The target is a MarR family transcriptional regulator from Methanobrevibacter.

Target sequence: MVEKNWKDDRIVLTPINLYMEYILLSYNNFLKEKLDDVSITYGELTYIYNIKYYPSISQRELAETLFVSEANVAKMIKKLVDKGLVKKQKDENNKSRNILTLTDKGEDVFVKINVLTCGWERKITKDLSNDDLFDLKEKLYHLTHESADL

Starting binder sequence: SELEERFKKFLKDNGLAEILEKLSSEDIKNLLKHLRYAAEQGDPGAAAFFIFQYLYSALNSLSDDDDDDDDDFFSSLKSKLKKVAPDLKDFFDQ

Backbone model:
């Protein structure tokens, strides 16, 4: 019989959302300490990542992606524009549509956060093998899609 | 730019010239931004990661070929990157 590795029954019984919440809180604290001269919130970070990875995304498309109202998106985009991180412009192929891009300042903030996140991830995964890390990411990818279908 | 030309020379001097053949000018510009900040943070592991990330993205966008050359290229690149990662910080410091 193979010996079990459980040291604490809470490992199995703790729901997934609590693990994710504590990791996210720790990540946010790490960024705050590393970027104390950057005035950006976690909610704003999510918008910056989506605008960077979805070139020419509109506010409507962003609302669909983030599961929030178009009004909430417009409010957040206004904050990001006021901070000089995001700009709105007309789609040359559809003048009734506004698209979102990062400014040069927004690109610089993205690069800083991207590099710091890379270092943070390596630190918290240092005891995982490469195979375990790949398996974890594959499962998280699947869960992300399953949760979006609800 | 002067930094881009210095980076190209750094790669050539360290036996990494084939990176230049795989990346577009825009990819090199974006990669340099990440490498500069990684150097400022004293994090050569992040620098290596972004070099790998840009190369994987570029190679995957070209083709789905079952080309054995890609595997040999990445194995050789990984070994070379381990050797030069500490020197990357010196490159950005001068």
């Amino acid at each position: 019989m193979v010996e079990k590795n459980w040291k604490d029954d809470r490992i199995v019984l703790t729901p997934i959302n609590l693990y994710m919440e504590y990791i996210l809180l720790s990540y946010n604290n790490f960024l705050k300490e590393k970027l104390d001269d950057v005035s950006i919130t976690y909610g704003e970070l999510t918008y910056i990542y989506n605008i960077k990875y979805y070139p020419s995304i509109s506010q409507r498309e962003l609302a669909e992606t983030l599961f929030v109202s178009e009004a909430n998106v417009a409010k957040m985009i206004k904050k990001l524009v006021d901070k000089g991180l995001v700009k709105k412009q007309k789609d040359e192929n559809n003048k009734s549509r506004n698209i979102l891009t990062l400014t040069d300042k927004g690109e610089d903030v993205f690069v800083k956060i991207n590099v710091l996140t890379c270092g943070w991830e390596r630190k918290i995964t240092k005891d995982l093998s490469n195979d375990d890390l790949f398996d974890l990411k594959e499962k998280l990818y699947h869960l992300t899609h399953e949760s979006a279908d609800l | 730019s002067e930094l881009e030309e210095r980076f190209k020379k750094f790669l050539k001097d360290n036996g990494l010239a084939e990176i230049l053949e795989k990346l577009s000018s825009e990819d090199i510009k974006n990669l340099l931004k990440h490498l500069r900040y990684a150097a400022e943070q004293g994090d050569p592991g992040a620098a290596a990661f972004f070099i790998f990330q840009y190369l994987y993205s570029a190679l995957n966008s070209l083709s789905d070929d079952d080309d054995d050359d890609d595997d040999d290229f990445f194995s050789s690149l990984k070994s070379k990157l381990k050797k030069v990662a500490p020197d990357l910080k010196d490159f950005f410091d001068q």

All structures and binding effects described here are computed estimates that only experiments could confirm.

With Phe52Met and Lys82Asp in the binder, predicted binding went up. Neither original residue had a steady contact, and Asp82 made none either, but Met52, on helix 4, grazed target Asn130 and Phe134. Nearby, binder Phe49 gained packing against target Arg122 and Leu133, and binder Tyr56 against target Phe134. Helix 4 may have settled more closely, though neither substitution could be credited alone. This design became the baseline.

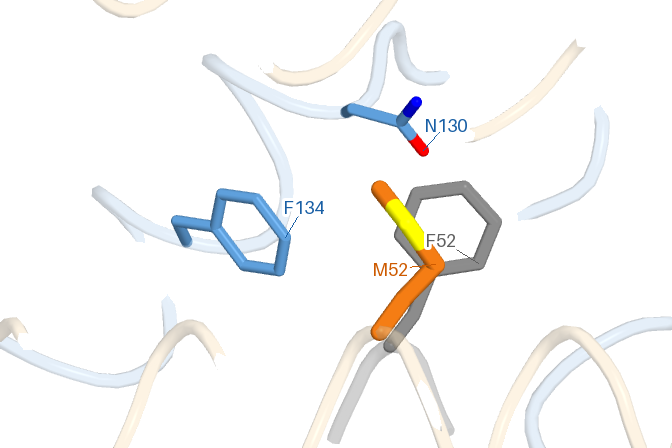
Phe52Met beside target Asn130 and Phe134, with the old binder laid onto the new pose, the old side chain gray, the new one orange and target residues blue. In every panel, a dashed line is a polar contact in that particular model; only those that persist from model to model count as bonds in the text.

When it came to Tyr56Met and Asp65Phe, modelled binding got far worse, and the pair was discarded. Tyr56 had rested against target Phe134 and hydrogen-bonded to target Glu138, while Asp65, also on helix 4, had no steady partner. The new complex could not be modelled reliably. Methionine lacks tyrosine's ring and hydroxyl, a plausible cost, but replacing a charge with a large hydrophobic group at 65 could also have mattered.

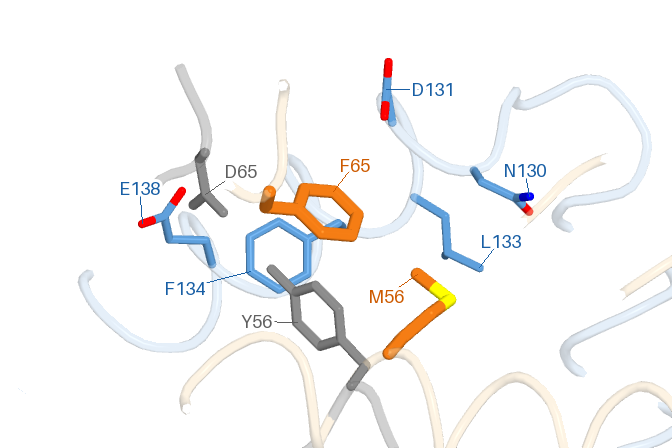
Tyr56Met and Asp65Phe, with target Asn130, Asp131, Leu133, Phe134 and Glu138.

With Met52Leu and Gln53Arg, binding was likely to be poorer, so the baseline stood. Met52 had brushed target Asn130 and Phe134, and Gln53 had brushed target Glu121 and Lys137. Afterwards the binder's placement was uncertain. Arginine might have been repelled by Lys137, or branched leucine might have fitted less easily than flexible methionine.

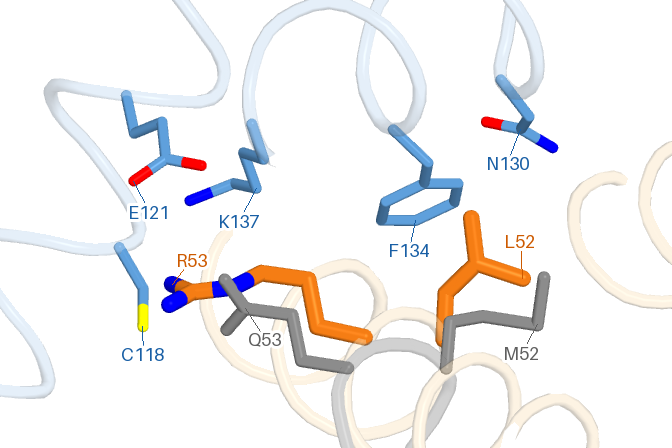
Gln53Arg and Met52Leu, with target Cys118, Glu121, Asn130, Phe134 and Lys137.

Applying Tyr56Arg alone raised predicted binding. Arginine gave up the hydrogen bond to target Glu138 but kept the packing on target Phe134 and formed a salt bridge with target Asp131. Binder Asn60 also came to lie against Phe134. Arginine probably suited this spot because its long side chain can run along an aromatic ring while delivering a charge to the acid beside it. It was carried forward.

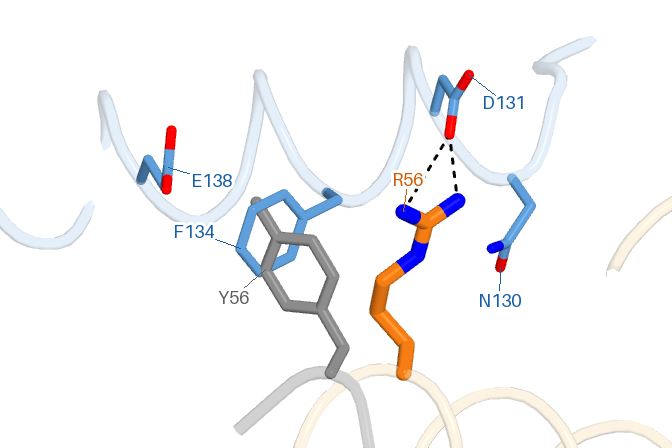
Tyr56Arg, with target Asn130, Asp131, Phe134 and Glu138.

According to the prediction, Phe49His, Ala58Thr and Asp67Gly made the binder far better at holding the target, and all were kept. Phe49, on helix 4, had packed against target Cys118, Glu121, Arg122 and Leu133. Histidine let go of Leu133 but retained the others and hydrogen-bonded to Glu121, as a ring with polar nitrogens can. Position 58 stayed out of contact. In the following loop, Gly67 now skimmed target Asp131, where losing an acid may have helped. Binder Gln53 also gained a hydrogen bond to target Lys137, while binder Ala46 and Phe74 packed against target Cys118 and Asn130, respectively.

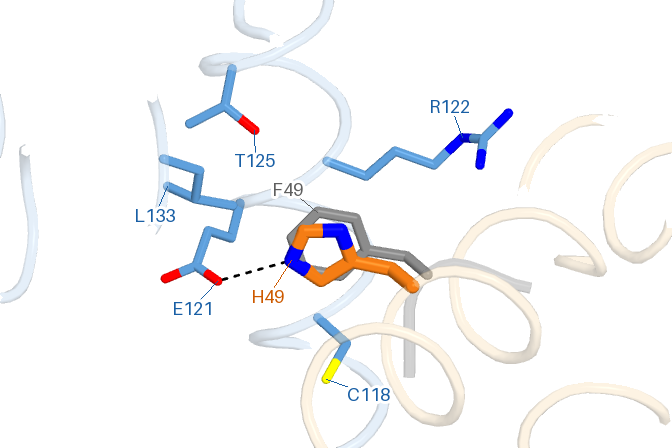
Phe49His, with target Cys118, Glu121, Arg122, Thr125 and Leu133.

For Lys33Gln, Gly45Val, Phe50Ala and Arg56Lys together, the computed verdict was far worse, and none was retained. Lys33, on helix 3, had leaned on target Val111, and Gly45 had just reached target Arg122. Phe50 had covered target Cys118, and Arg56 had engaged target Asp131 and Phe134. No dependable arrangement emerged afterwards. Losing the ring at 50, adding bulk at 45 and shortening the basic side chain at 56 were all plausible causes.

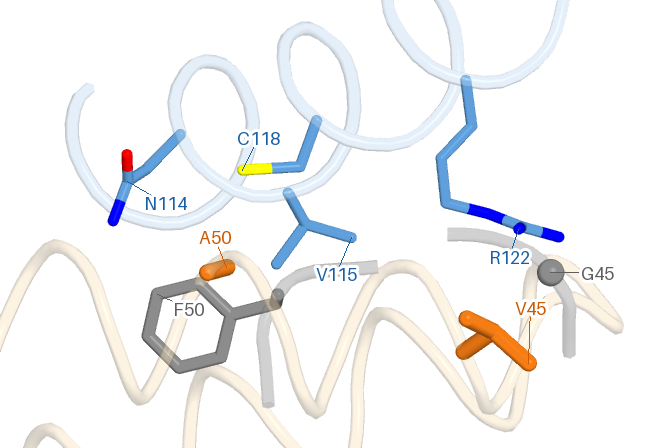
Phe50Ala and Gly45Val, with target Asn114, Val115, Cys118 and Arg122.

With His49Gln alone, predicted binding fell sharply. Glutamine still packed against target Cys118 and Arg122 but lost both the packing and the hydrogen bond with target Glu121. The bond from binder Gln53 to target Lys137 disappeared too. Polarity alone was apparently insufficient: histidine seemed to combine a rigid ring, like phenylalanine's, with a well-placed hydrogen-bonding group. His49 stayed.

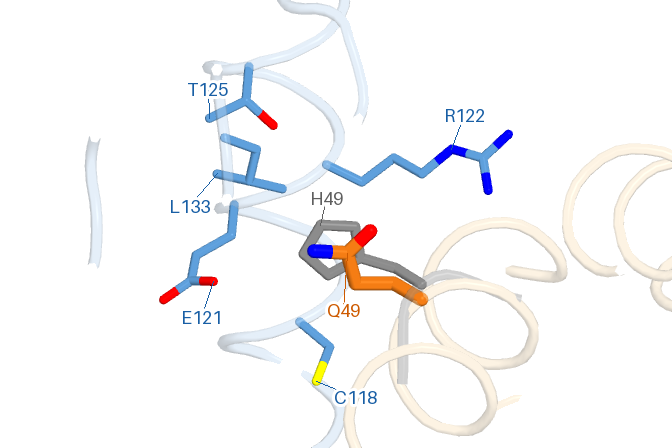
His49Gln, with target Cys118, Glu121, Arg122, Thr125 and Leu133.

As for Asn30Glu and Leu62Val, modelled binding stayed about where it was. Asn30, on helix 3, had no steady partner, whereas glutamate formed a salt bridge with target Lys52. Position 62 was out of contact either way. The added ion pair brought no evident benefit, perhaps because water competes well for charges at an interface's edge. The baseline was unchanged.

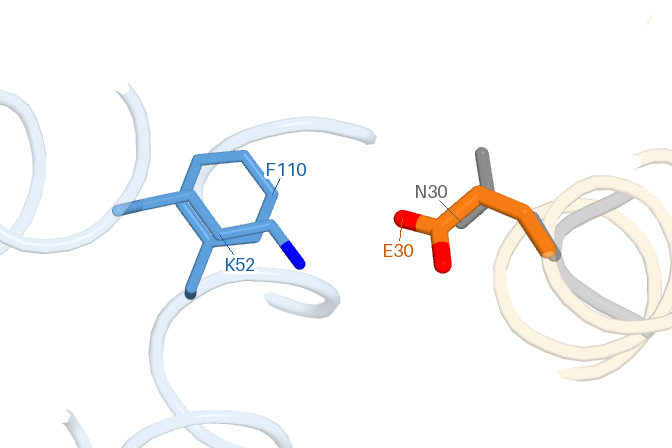
Asn30Glu, with target Lys52 and Phe110.

With Phe50Met and Arg56Leu, binding was expected to be much poorer, and both were dropped. The model no longer placed the binder with any certainty. Both replacements were hydrophobic, but methionine lacks the flat face that Phe50 had presented to target Cys118, and leucine cannot reproduce Arg56's salt bridge to target Asp131. Either loss could have been responsible.

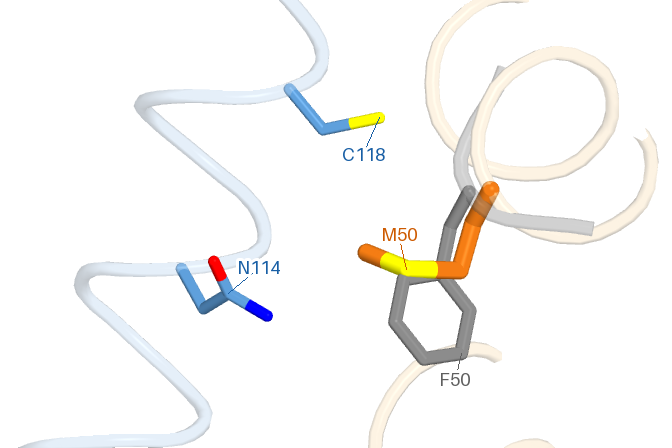
Phe50Met, with target Asn114 and Cys118.

Applying Phe50Val, Gln53Arg and Phe74Met sent predicted binding steeply down, leaving the baseline in place. The original residues had packed on target Cys118, hydrogen-bonded to target Lys137 and packed on target Asn130, respectively; their replacements yielded no trustworthy model. Every design that replaced Phe50 or introduced Arg53 had now fared worse, which was suggestive, although neither change had been made alone.

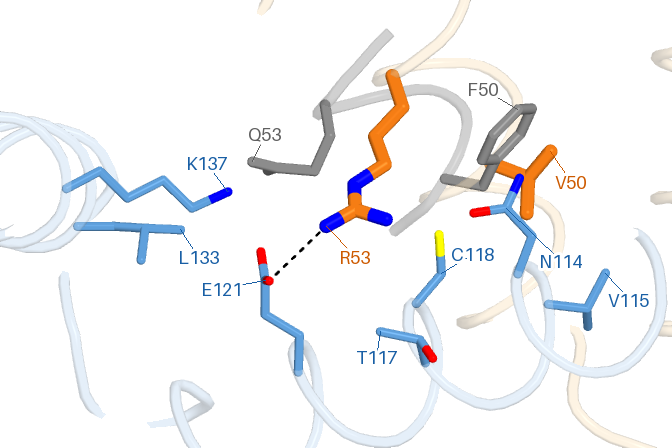
Gln53Arg and Phe50Val, with target Asn114, Val115, Cys118, Glu121 and Lys137.

The prediction had Gln41Ile and Asn60Lys making the binder better at holding the target. Gln41, on helix 3, had no steady contact in the baseline, while isoleucine lightly touched target Val115 and Leu116, a chemically suitable hydrophobic patch. Lys60 exchanged asparagine's packing on target Phe134 for a salt bridge with target Glu138. Either could explain the gain, which came despite binder Phe74 leaving target Asn130. Both entered the baseline.

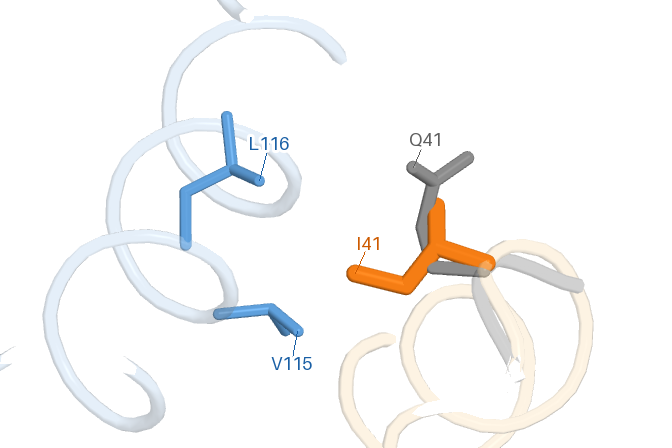
Gln41Ile, with target Val115 and Leu116.

For Ile41Trp and Ala46Glu, the computed call was far worse, and the pair was set aside. Ile41 had sat near target Val115 and Leu116, and Ala46, on helix 4, against target Cys118. The altered binder found no convincing position. Tryptophan may have been too bulky, or glutamate may have forced a charge into a snug, largely nonpolar site.

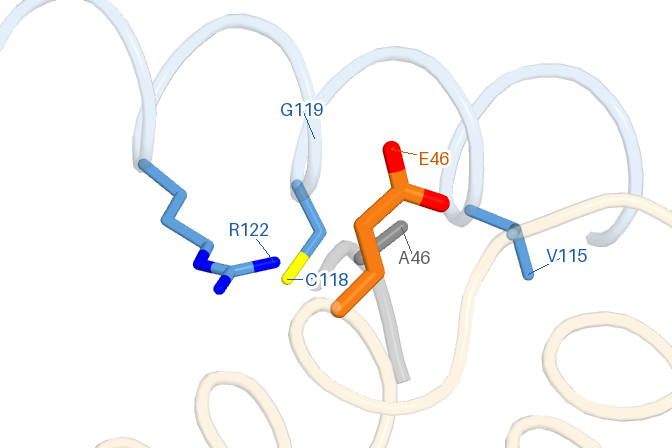
Ala46Glu, with target Val115, Cys118, Gly119 and Arg122.

With Asn30Glu, Ala38Gly, Leu81Ile and Pro86Glu, predicted binding went up, and all four were carried forward. Glu30 again paired with target Lys52, though it also lay near the like charge of target Glu107. Gly38 grazed target Val115 as alanine had, and positions 81 and 86 on helix 5 stayed out of contact. Elsewhere, binder Lys33 gained a salt bridge to target Asp108, binder Ala46 shifted from target Cys118 to Val115, and binder Phe50 added packing on target Asn114. Binder Asp71 also left an unfavorable position beside target Asp131. Since the Glu30 bridge had brought no clear gain earlier, this broader reseating seemed the likelier explanation.

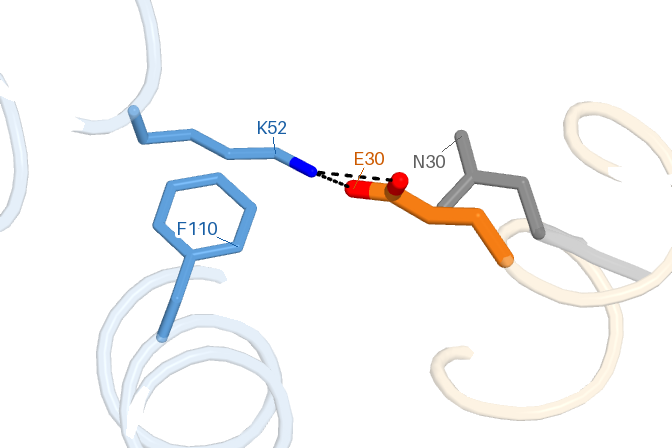
Asn30Glu, with target Lys52 and Phe110.

When it came to Asp13Glu, Ser25Glu and Asp66Ala, modelled binding held roughly steady. These positions, on helix 1, helix 3 and the loop after helix 4, had no lasting contact before or after, so their charges probably mattered little. They were not adopted.

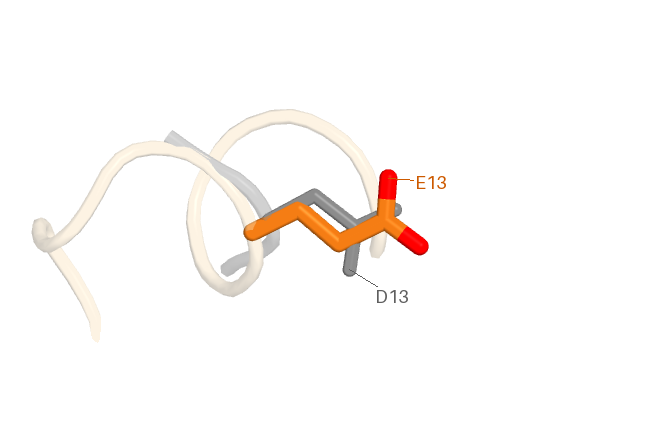
Asp13Glu, with no target residue close enough to draw.

With Leu32Val and Leu62Val, binding was likely to be comparable, and the baseline kept its leucines. Neither position, on helices 3 and 4, engaged the target with either side chain, and the modest shortening appeared to be tolerated.

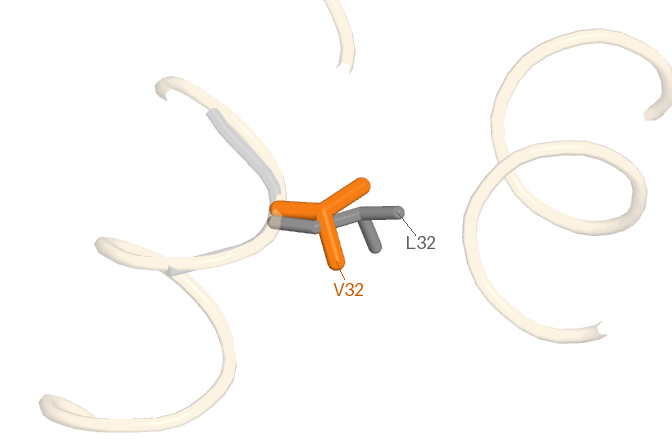
Leu32Val, with no target residue within drawing range.

Applying Asp66Ala and Asp71Glu left predicted binding essentially flat. Neither loop position 66 nor position 71 on helix 5 had a steady partner before or after. With Asp71 already clear of target Asp131, there was presumably no repulsion left to relieve. The baseline stood.

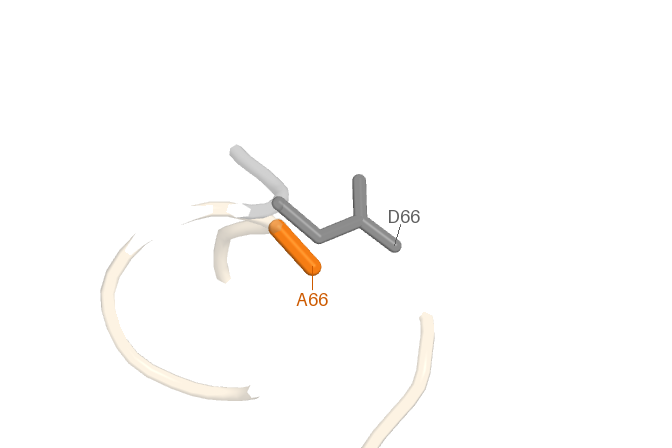
Asp66Ala, with no target residue near enough to show.

According to the prediction, Asp69Thr and Val84Ala made the binder neither better nor worse at holding the target. The loop and helix 5 positions both remained out of contact, and the substitutions were not kept.

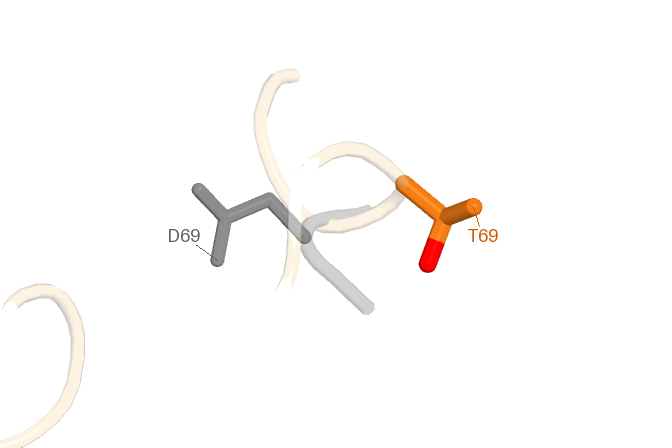
Asp69Thr, with no target residue close enough to appear.

For Asp72Glu, the computed call was no real difference, so aspartate stayed. The substitution lengthened an acid on helix 5 without giving it a steady partner on the target.

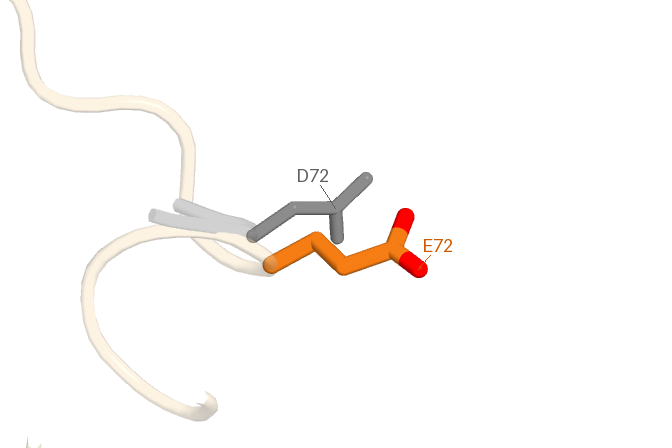
Asp72Glu, with no target residue near enough to draw.

The best design overall was the one completed by Asn30Glu, Ala38Gly, Leu81Ile and Pro86Glu. It was predicted to bind far better than the starting binder, with a confidently modelled interface.

Final binder sequence: SELEERFKKFLKDNGLAEILEKLSSEDIKELLKHLRYGAEIGDPGAAAHFIMQYLRSTLKSLSDDDGDDDDDFFSSLKSKIDKVAEDLKDFFDQ

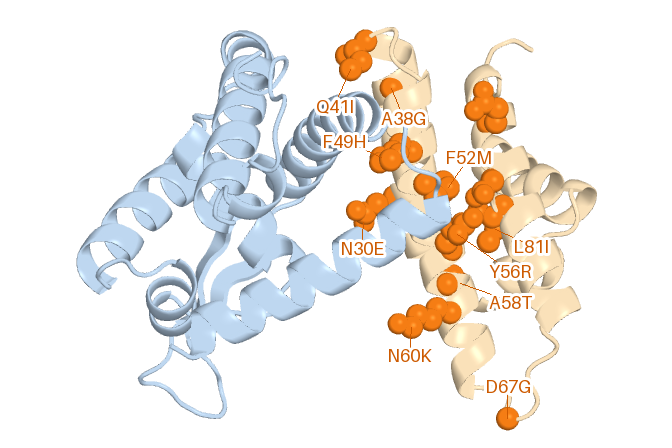
The whole final complex, with the target pale blue, the binder pale orange and side chains that differ from the start as orange spheres.

The predictions favored a binder that laid two helices against the target's helical surface. On binder helix 3, Lys33, His34 and Tyr37 covered the patch around target Val111 and Val115, with Lys33 paired to target Asp108 and His34 hydrogen-bonded to target Asn114. Helix 4 held the best-supported preferences, each backed by a single substitution: histidine over glutamine at 49, packing on target Cys118 and Arg122 while bonding to Glu121, and arginine over tyrosine at 56, spanning target Asp131 and Phe134.

Less directly, the predictions favored a small side chain at binder position 46, an aromatic ring at 50, flexible methionine at 52 and neutral glutamine at 53, bonding to target Glu121 and Lys137. Around this core, binder Glu30, Asp43 and Lys78 paired with target Lys52, Lys123 and Asp131, respectively, and binder Asp82 hydrogen-bonded to target Asn130. Ile41 and Lys60 arrived with a predicted gain, but neither was among the final model's main contacts.

The changes to avoid, judging mostly from combined substitutions, were losing the ring at 49 or 50, placing arginine at 53, replacing Arg56, and adding bulk or charge around 41, 45 and 46. Designs that only altered positions away from the target left predicted binding much as it was.